The target is an archaeal Toprim domain-containing protein, possibly a single domain of it. The site is a largely helical surface where hydrophobic side chains lie among charged ones.

Target sequence: MHSKGRANGSNDPNKRFMLAGQSIGDERRRNRELNCPILVEGKRDKIALESLGFTGTIEVLNRGWNIERVVTLLFEVYGTRNKIDGGAVISVLMDWDRTGGRLQRRIVDLFESFDMKVSQETRTVLMKALKPETRVVESLKGLGYALLPYIEDYDSEI

The starting design, a 63-residue minibinder: SKAQSLLNMAKKAAKSDKNEKIREGAKKIVKIAESIIEAGGGNVSKEGIDLLKKLLVIVLVRN

In silico complex, binder last:
Amino acid sequence: MHSKGRANGSNDPNKRFMLAGQSIGDERRRNRELNCPILVEGKRDKIALESLGFTGTIEVLNRGWNIERVVTLLFEVYGTRNKIDGGAVISVLMDWDRTGGRLQRRIVDLFESFDMKVSQETRTVLMKALKPETRVVESLKGLGYALLPYIEDYDSEI
Amino acid sequence: SKAQSLLNMAKKAAKSDKNEKIREGAKKIVKIAESIIEAGGGNVSKEGIDLLKKLLVIVLVRN
Repeated sequence: MHSKGRANGSNDPNKRFMLAGQSIGDERRRNRELNCPILVEGKRDKIALESLGFTGTIEVLNRGWNIERVVTLLFEVYGTRNKIDGGAVISVLMDWDRTGGRLQRRIVDLFESFDMKVSQETRTVLMKALKPETRVVESLKGLGYALLPYIEDYDSEI
Repeated sequence: SKAQSLLNMAKKAAKSDKNEKIREGAKKIVKIAESIIEAGGGNVSKEGIDLLKKLLVIVLVRN
């Protein structure tokens, strides 16, 4: 069936949720299969990702340390490149409101100071696709009913 | 530059870390980083960069 006469998918809720779900599914696959950690701001964000089926490592920025110390620890733990595919060593997913954007940029700059290759691909997709519904990671838990069908369709491993 | 970014990280820790031992260690890294940057004339070697990364790990993570 063809969708005729529609603008690109950014305005169609079903297409927006499909794009978001596909990107989360791809991130979930990398998190599991490449042992690629994803860094979020806090525990509630981690819980949101777990509710979407993430089973790999989810790192939390807010652990009672300043950001420089967290970044330096993550450099020591993970190095500069993913050991399986040589790609991004960590994915960074801060909120996509104004404060979250500043935090995202600051953290990515710090990681790159250690020569760490980072991914922002999922955040970029979520910001474009889900801005009408939410600008924060923790709210993804409440969108699971709409996201999970697309996530599971994309990342349907046993 | 990477050396300048690592120096800026050390400066922040030296000023604002809650742990006095980390602040003191970070001040030492600042002096070392400034010396390395001055000696390189703005072009810090890979070895100098790697030293700064290791010092940051020691002071900020392992202290």

All structures and binding effects described here are computed rather than measured.

One side of the target's site runs from Trp65 to Glu76, and the other from Arg106 to Asp115. The binder meets them mainly with its first and third helices. Each variant is compared with the baseline, meaning the best design so far.

## Val57 to Phe

Val57 to Phe, in the binder's third helix, is predicted to be a strongly affinity-reducing change. Valine rests against the target's Thr72, Phe75 and Glu76, whereas the variant has no reliable placement. The ring is probably too large for that space.

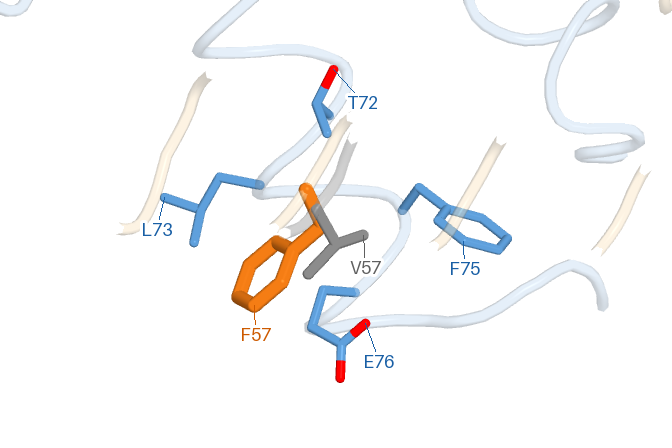
Val57 to Phe beside target Thr72, Leu73, Phe75 and Glu76, with the old side chain gray, the new one orange and target residues blue. Here and below, any dashes link polar atoms that lie close in one sampled model; the text counts only contacts that most of the models share.

## Met9 to Glu and Arg62 to Ala

For predicted binding, Met9 to Glu with Arg62 to Ala is highly detrimental. Met9, in the first helix, lies against the target's Glu68, Leu110 and Phe114, while Arg62, in the third, forms a salt bridge with target Glu76. The variant's pose is uncertain. A carboxylate beside Glu68 is a plausible liability, but the two effects cannot be separated.

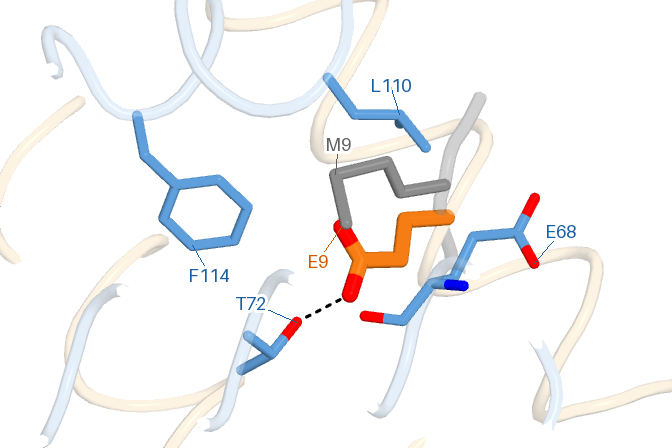
Met9 to Glu with target Glu68, Thr72, Leu110 and Phe114.

## Arg62 to Asn

Introducing Arg62 to Asn leaves predicted affinity about the same, and the baseline stands. Asparagine gives up the salt bridge to target Glu76 and finds no lasting partner, while binder Ser5 gains a hydrogen bond to target Ser113. Either the bridge contributes little or the new bond offsets its loss.

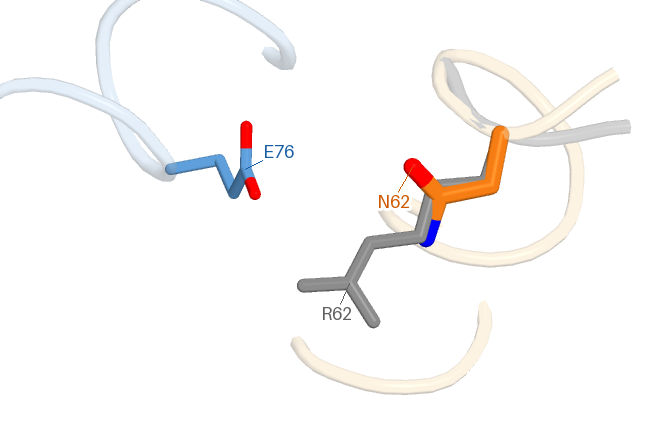
Arg62 to Asn with target Glu76.

## Met9 to Gln

Met9 to Gln is computed to be an affinity-reducing change. Glutamine is close to methionine in size, yet the variant cannot be placed with confidence. Its polar amide presumably suits the target's Leu110 and Phe114 less well than a hydrophobic side chain does.

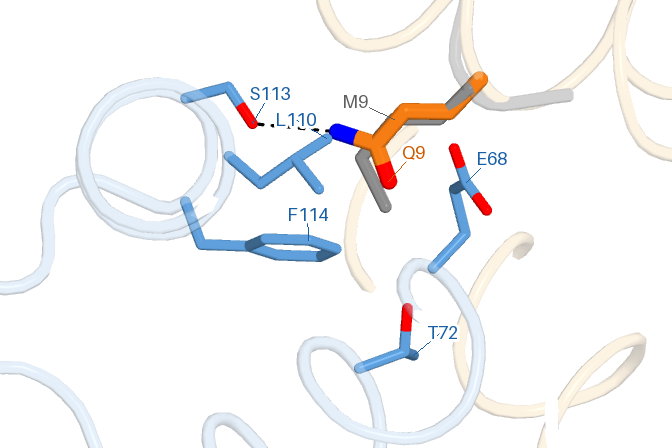
Met9 to Gln with target Glu68, Leu110 and Phe114.

## Leu56 to Lys and Arg62 to Lys

For modelled binding, Leu56 to Lys with Arg62 to Lys is very detrimental. In the baseline these third-helix residues meet target Phe114 and Glu76, respectively; the variant has no dependable pose. Position 62 keeps its charge and has already tolerated asparagine, so I suspect the lysine facing Phe114, though it is not tested alone.

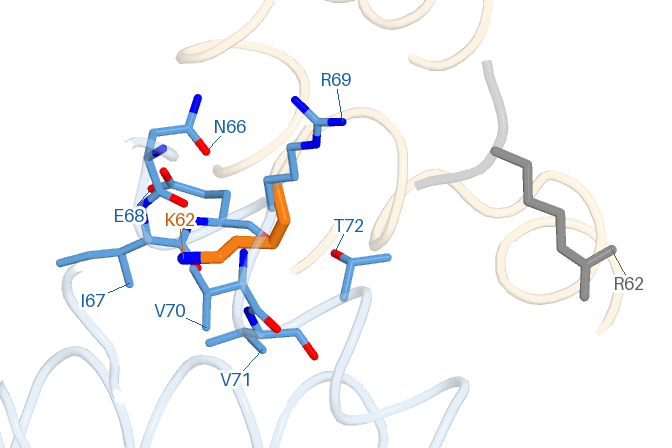
Arg62 to Lys, with the variant laid onto the baseline's pose, and target residues Asn66 through Thr72.

## Val61 to His

Introducing Val61 to His sharply decreases predicted affinity. The valine, near the end of the third helix, nestles against the target's Thr72 and Leu73. With histidine the binding geometry becomes uncertain, perhaps because a larger, more polar ring fits that patch poorly.

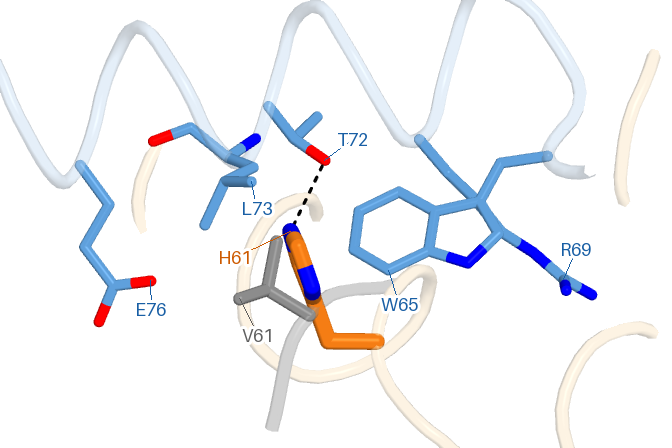
Val61 to His with target Trp65, Arg69, Thr72, Leu73 and Glu76.

## Lys53 to Trp

Lys53 to Trp is expected to be a strongly affinity-reducing change. This third-helix lysine does two jobs: its chain lies along target Phe75 and Phe114, and its amine pairs with Asp115. Tryptophan removes the charge and adds bulk, either of which could explain why no convincing complex emerges.

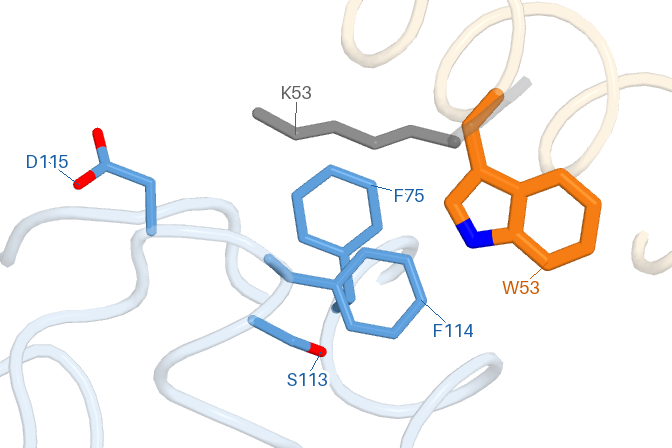
Lys53 to Trp with target Phe75, Ser113, Phe114 and Asp115.

## Leu60 to Asp

For predicted binding, Leu60 to Asp is severely detrimental. Leu60, in the third helix, contacts target Thr72 and makes a backbone hydrogen bond to Arg69. The variant has no reliable pose. Even with an arginine nearby, aspartate probably costs too much in lost packing and desolvation.

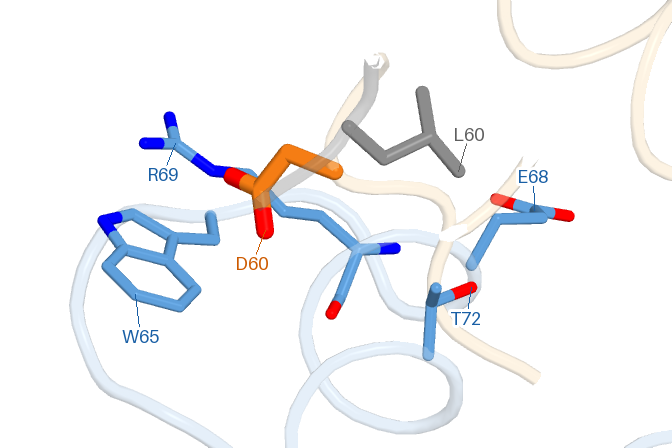
Leu60 to Asp, laid onto the baseline's pose, with target Trp65, Glu68, Arg69 and Thr72.

## Leu6 to Asp

Introducing Leu6 to Asp into the first helix greatly decreases computed affinity. Leucine covers the target's Ser113 and Phe114, and the variant's position on the target is unresolved. A short, charged side chain is likely a poor partner for that aromatic surface.

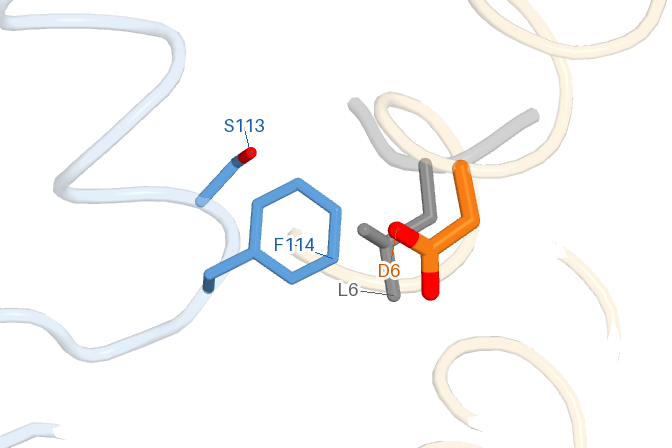
Leu6 to Asp with target Ser113 and Phe114.

## Leu60 to Ile

Leu60 to Ile is modelled as an affinity-reducing change. Isoleucine leans on target Arg69, but the backbone hydrogen bond to that residue and the contact with Thr72 both disappear. The two side chains are isomers, so shape seems to matter here as well as hydrophobicity.

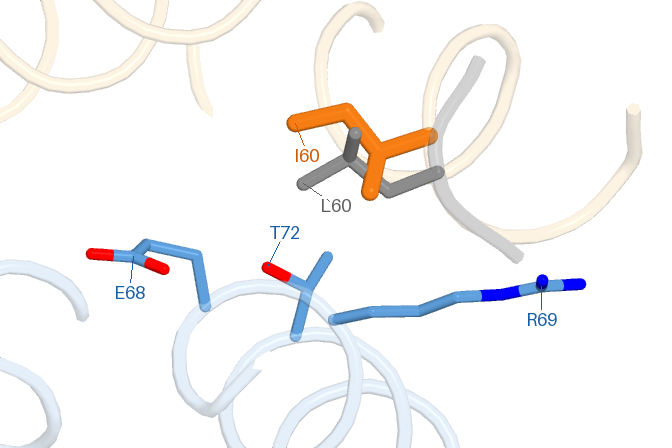
Leu60 to Ile with target Glu68, Arg69 and Thr72.

## Ser5 to Asn and Leu60 to Ile

For predicted binding, Ser5 to Asn with Leu60 to Ile is roughly neutral. In the first helix, serine only grazes target Ser113, whereas asparagine hydrogen-bonds to both Asp109 and Ser113. Ile60 behaves as before, and binder Asp17 loses its hydrogen bond to target Asn66. Since Ile60 alone is unfavorable, Asn5 appears to compensate. Neither change is kept.

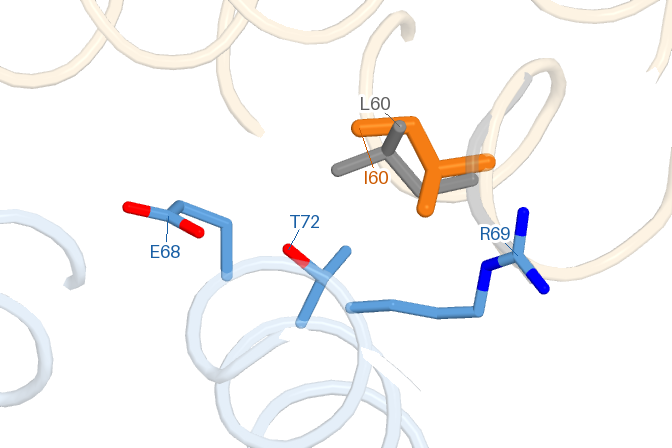
Leu60 to Ile in the paired variant, with target Glu68, Arg69 and Thr72.

## Lys12 to Arg

Introducing Lys12 to Arg leaves expected affinity essentially unchanged. From the first helix, either residue forms a salt bridge with target Glu68 while sitting near the like charge of Arg106. Binder Lys2 loses its packing against target Asp115, and the starting design remains the baseline.

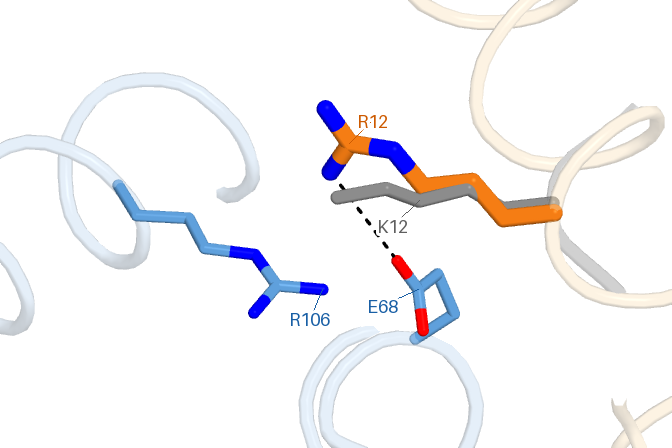
Lys12 to Arg with target Glu68 and Arg106.

## Met9 to Ile

Met9 to Ile is predicted to be an affinity-enhancing change, and it enters the baseline. Isoleucine touches the same target residues, Glu68, Leu110 and Phe114, so the contacts alone do not explain the gain. A less flexible hydrophobic side chain may fill the space at a lower entropic cost.

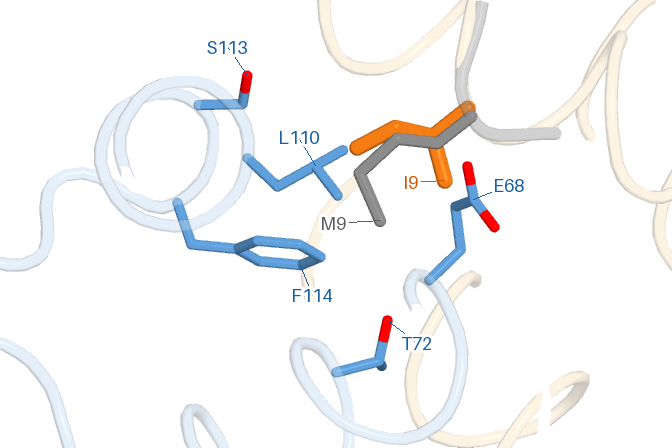
Met9 to Ile with target Glu68, Leu110 and Phe114.

## Lys12 to Arg alongside Ile9

For computed binding, Lys12 to Arg is again about neutral and is not kept. The attraction to target Glu68 and the proximity to Arg106 both persist. Binder Ile22 picks up a contact with target Arg69 relative to this baseline, without evident benefit.

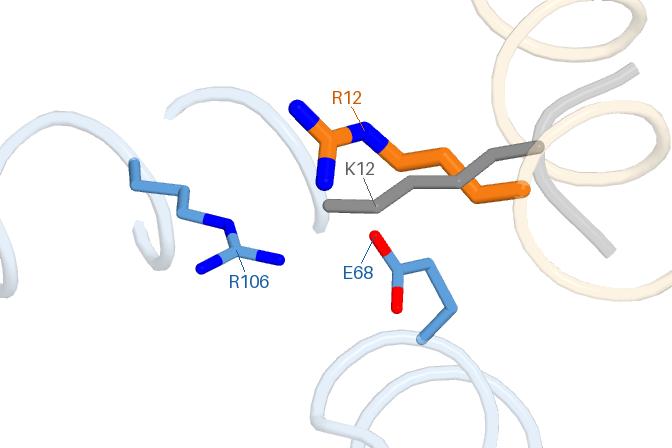
Lys12 to Arg in the Ile9 design, with target Glu68 and Arg106.

## Lys53 to Trp and Val61 to Glu

Introducing Lys53 to Trp with Val61 to Glu steeply decreases predicted affinity. Lysine's salt bridge to target Asp115 is no longer possible, a charge replaces the valine facing Thr72 and Leu73, and no trustworthy pose results. Trp53 was damaging by itself in the starting design, so this says little about Glu61.

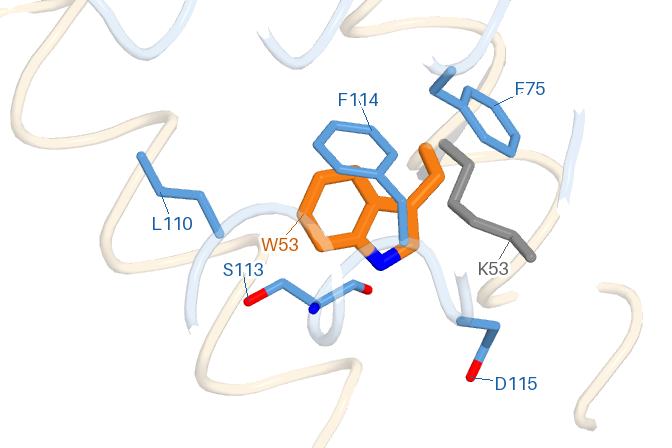
Lys53 to Trp, with the variant laid onto the baseline's pose, near target Phe75, Phe114 and Asp115.

## Gly40 to Thr

Gly40 to Thr is computed to be an affinity-enhancing change, and it joins Ile9 in the baseline. Neither residue at this second-helix position makes a persistent contact with the target, so the interface offers no explanation. Replacing a flexible glycine might steady the binder's fold.

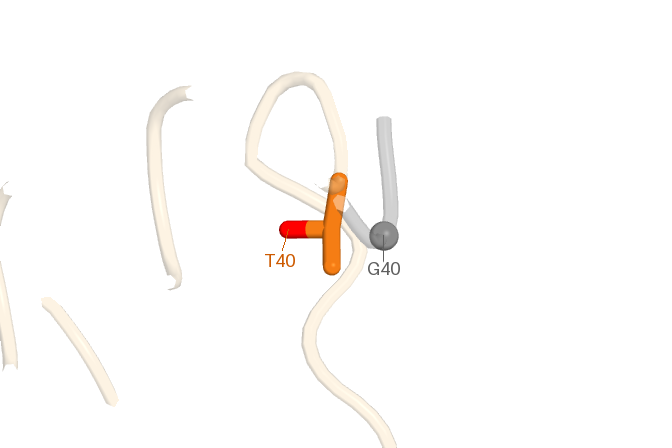
Gly40 to Thr, with no target residue close enough to draw.

## Ile9 to Tyr

For predicted binding, Ile9 to Tyr is highly detrimental. Tyrosine keeps isoleucine's target partners, reaches Val71, and hydrogen-bonds to Thr72 and the Glu68 backbone. Elsewhere, binder Asp17, Ile22 and Leu60 gain contacts, while Arg62 stops packing against target Glu76. This richer interface does not account for the outcome; accommodating a large ring with a polar hydroxyl may carry a cost in strain or desolvation.

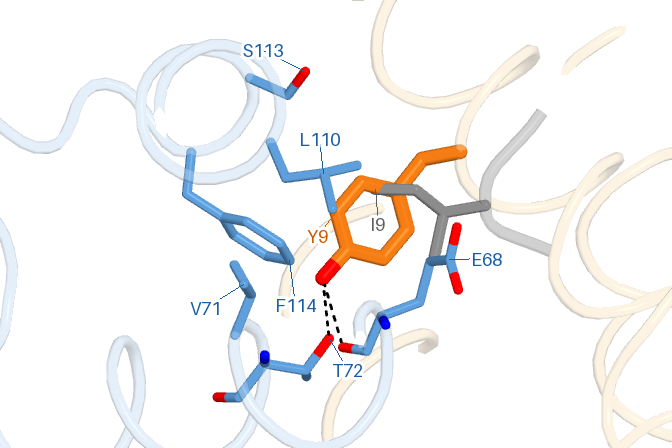
Ile9 to Tyr with target Glu68, Val71, Thr72, Leu110 and Phe114.

## Leu56 to Asn

Introducing Leu56 to Asn decreases modelled affinity. Leucine sits against target Phe114, while asparagine only brushes that ring and Thr72. Lost hydrophobic contact is the likely cause, and the baseline keeps its leucine.

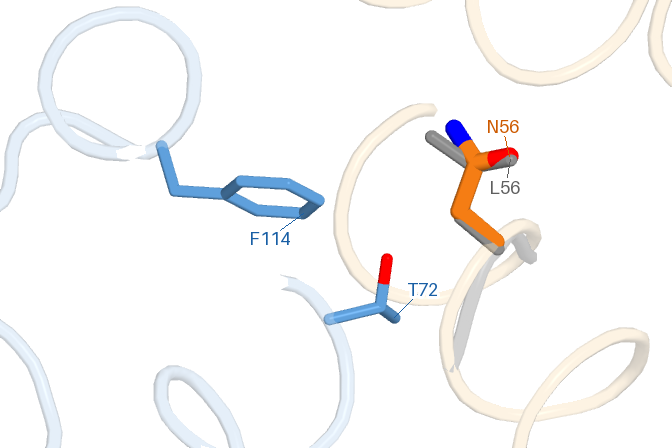
Leu56 to Asn with target Thr72 and Phe114.

## Ala13 to Val and Arg62 to Tyr

Together, Ala13 to Val and Arg62 to Tyr are predicted to be strongly affinity-enhancing, and both are kept. In the first helix, valine reaches target Glu68, where alanine had no stable contact. Tyr62 stays against target Glu76, exchanging the salt bridge for a hydrogen bond, and binder Ile22 gains contact with target Arg69. Better packing may underlie the gain, but neither change can be credited alone.

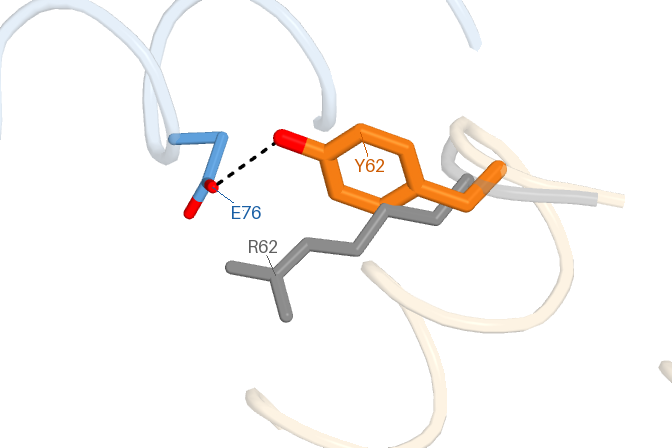
Arg62 to Tyr with target Glu76.

## What the target wants

The best design overall carries Met9 to Ile, Ala13 to Val, Gly40 to Thr and Arg62 to Tyr. It is predicted to bind far better than the start, with a confidently modelled interface.

Final sequence: SKAQSLLNIAKKVAKSDKNEKIREGAKKIVKIAESIIEATGGNVSKEGIDLLKKLLVIVLVYN

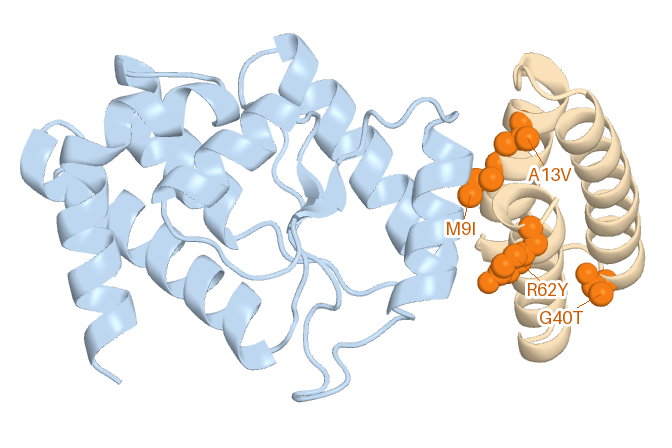
The final complex, with the target pale blue, the binder pale orange and side chains that differ from the start as orange spheres.

The predictions favor a closely fitted aliphatic face on the binder's first and third helices. Leu6, Ile9 and Leu56 gather around the target's Phe114, while Val57, Leu60 and Val61 surround its Thr72. Shape counts: isoleucine is preferred to methionine at position 9, and leucine to isoleucine at 60.

Around that core, they favor lysine over tryptophan at binder position 53, where it spans target Phe75 and Phe114 and pairs with Asp115. Position 12 accepts either lysine or arginine opposite target Glu68. Position 62 need not be charged, and Tyr62 is favored together with Val13. Away from the interface, threonine is preferred to glycine at 40.

The predictions argue against charged or polar replacements in the aliphatic core, and against large rings at positions 9, 53, 57 and 61, even when, as with Tyr9, the ring adds contacts.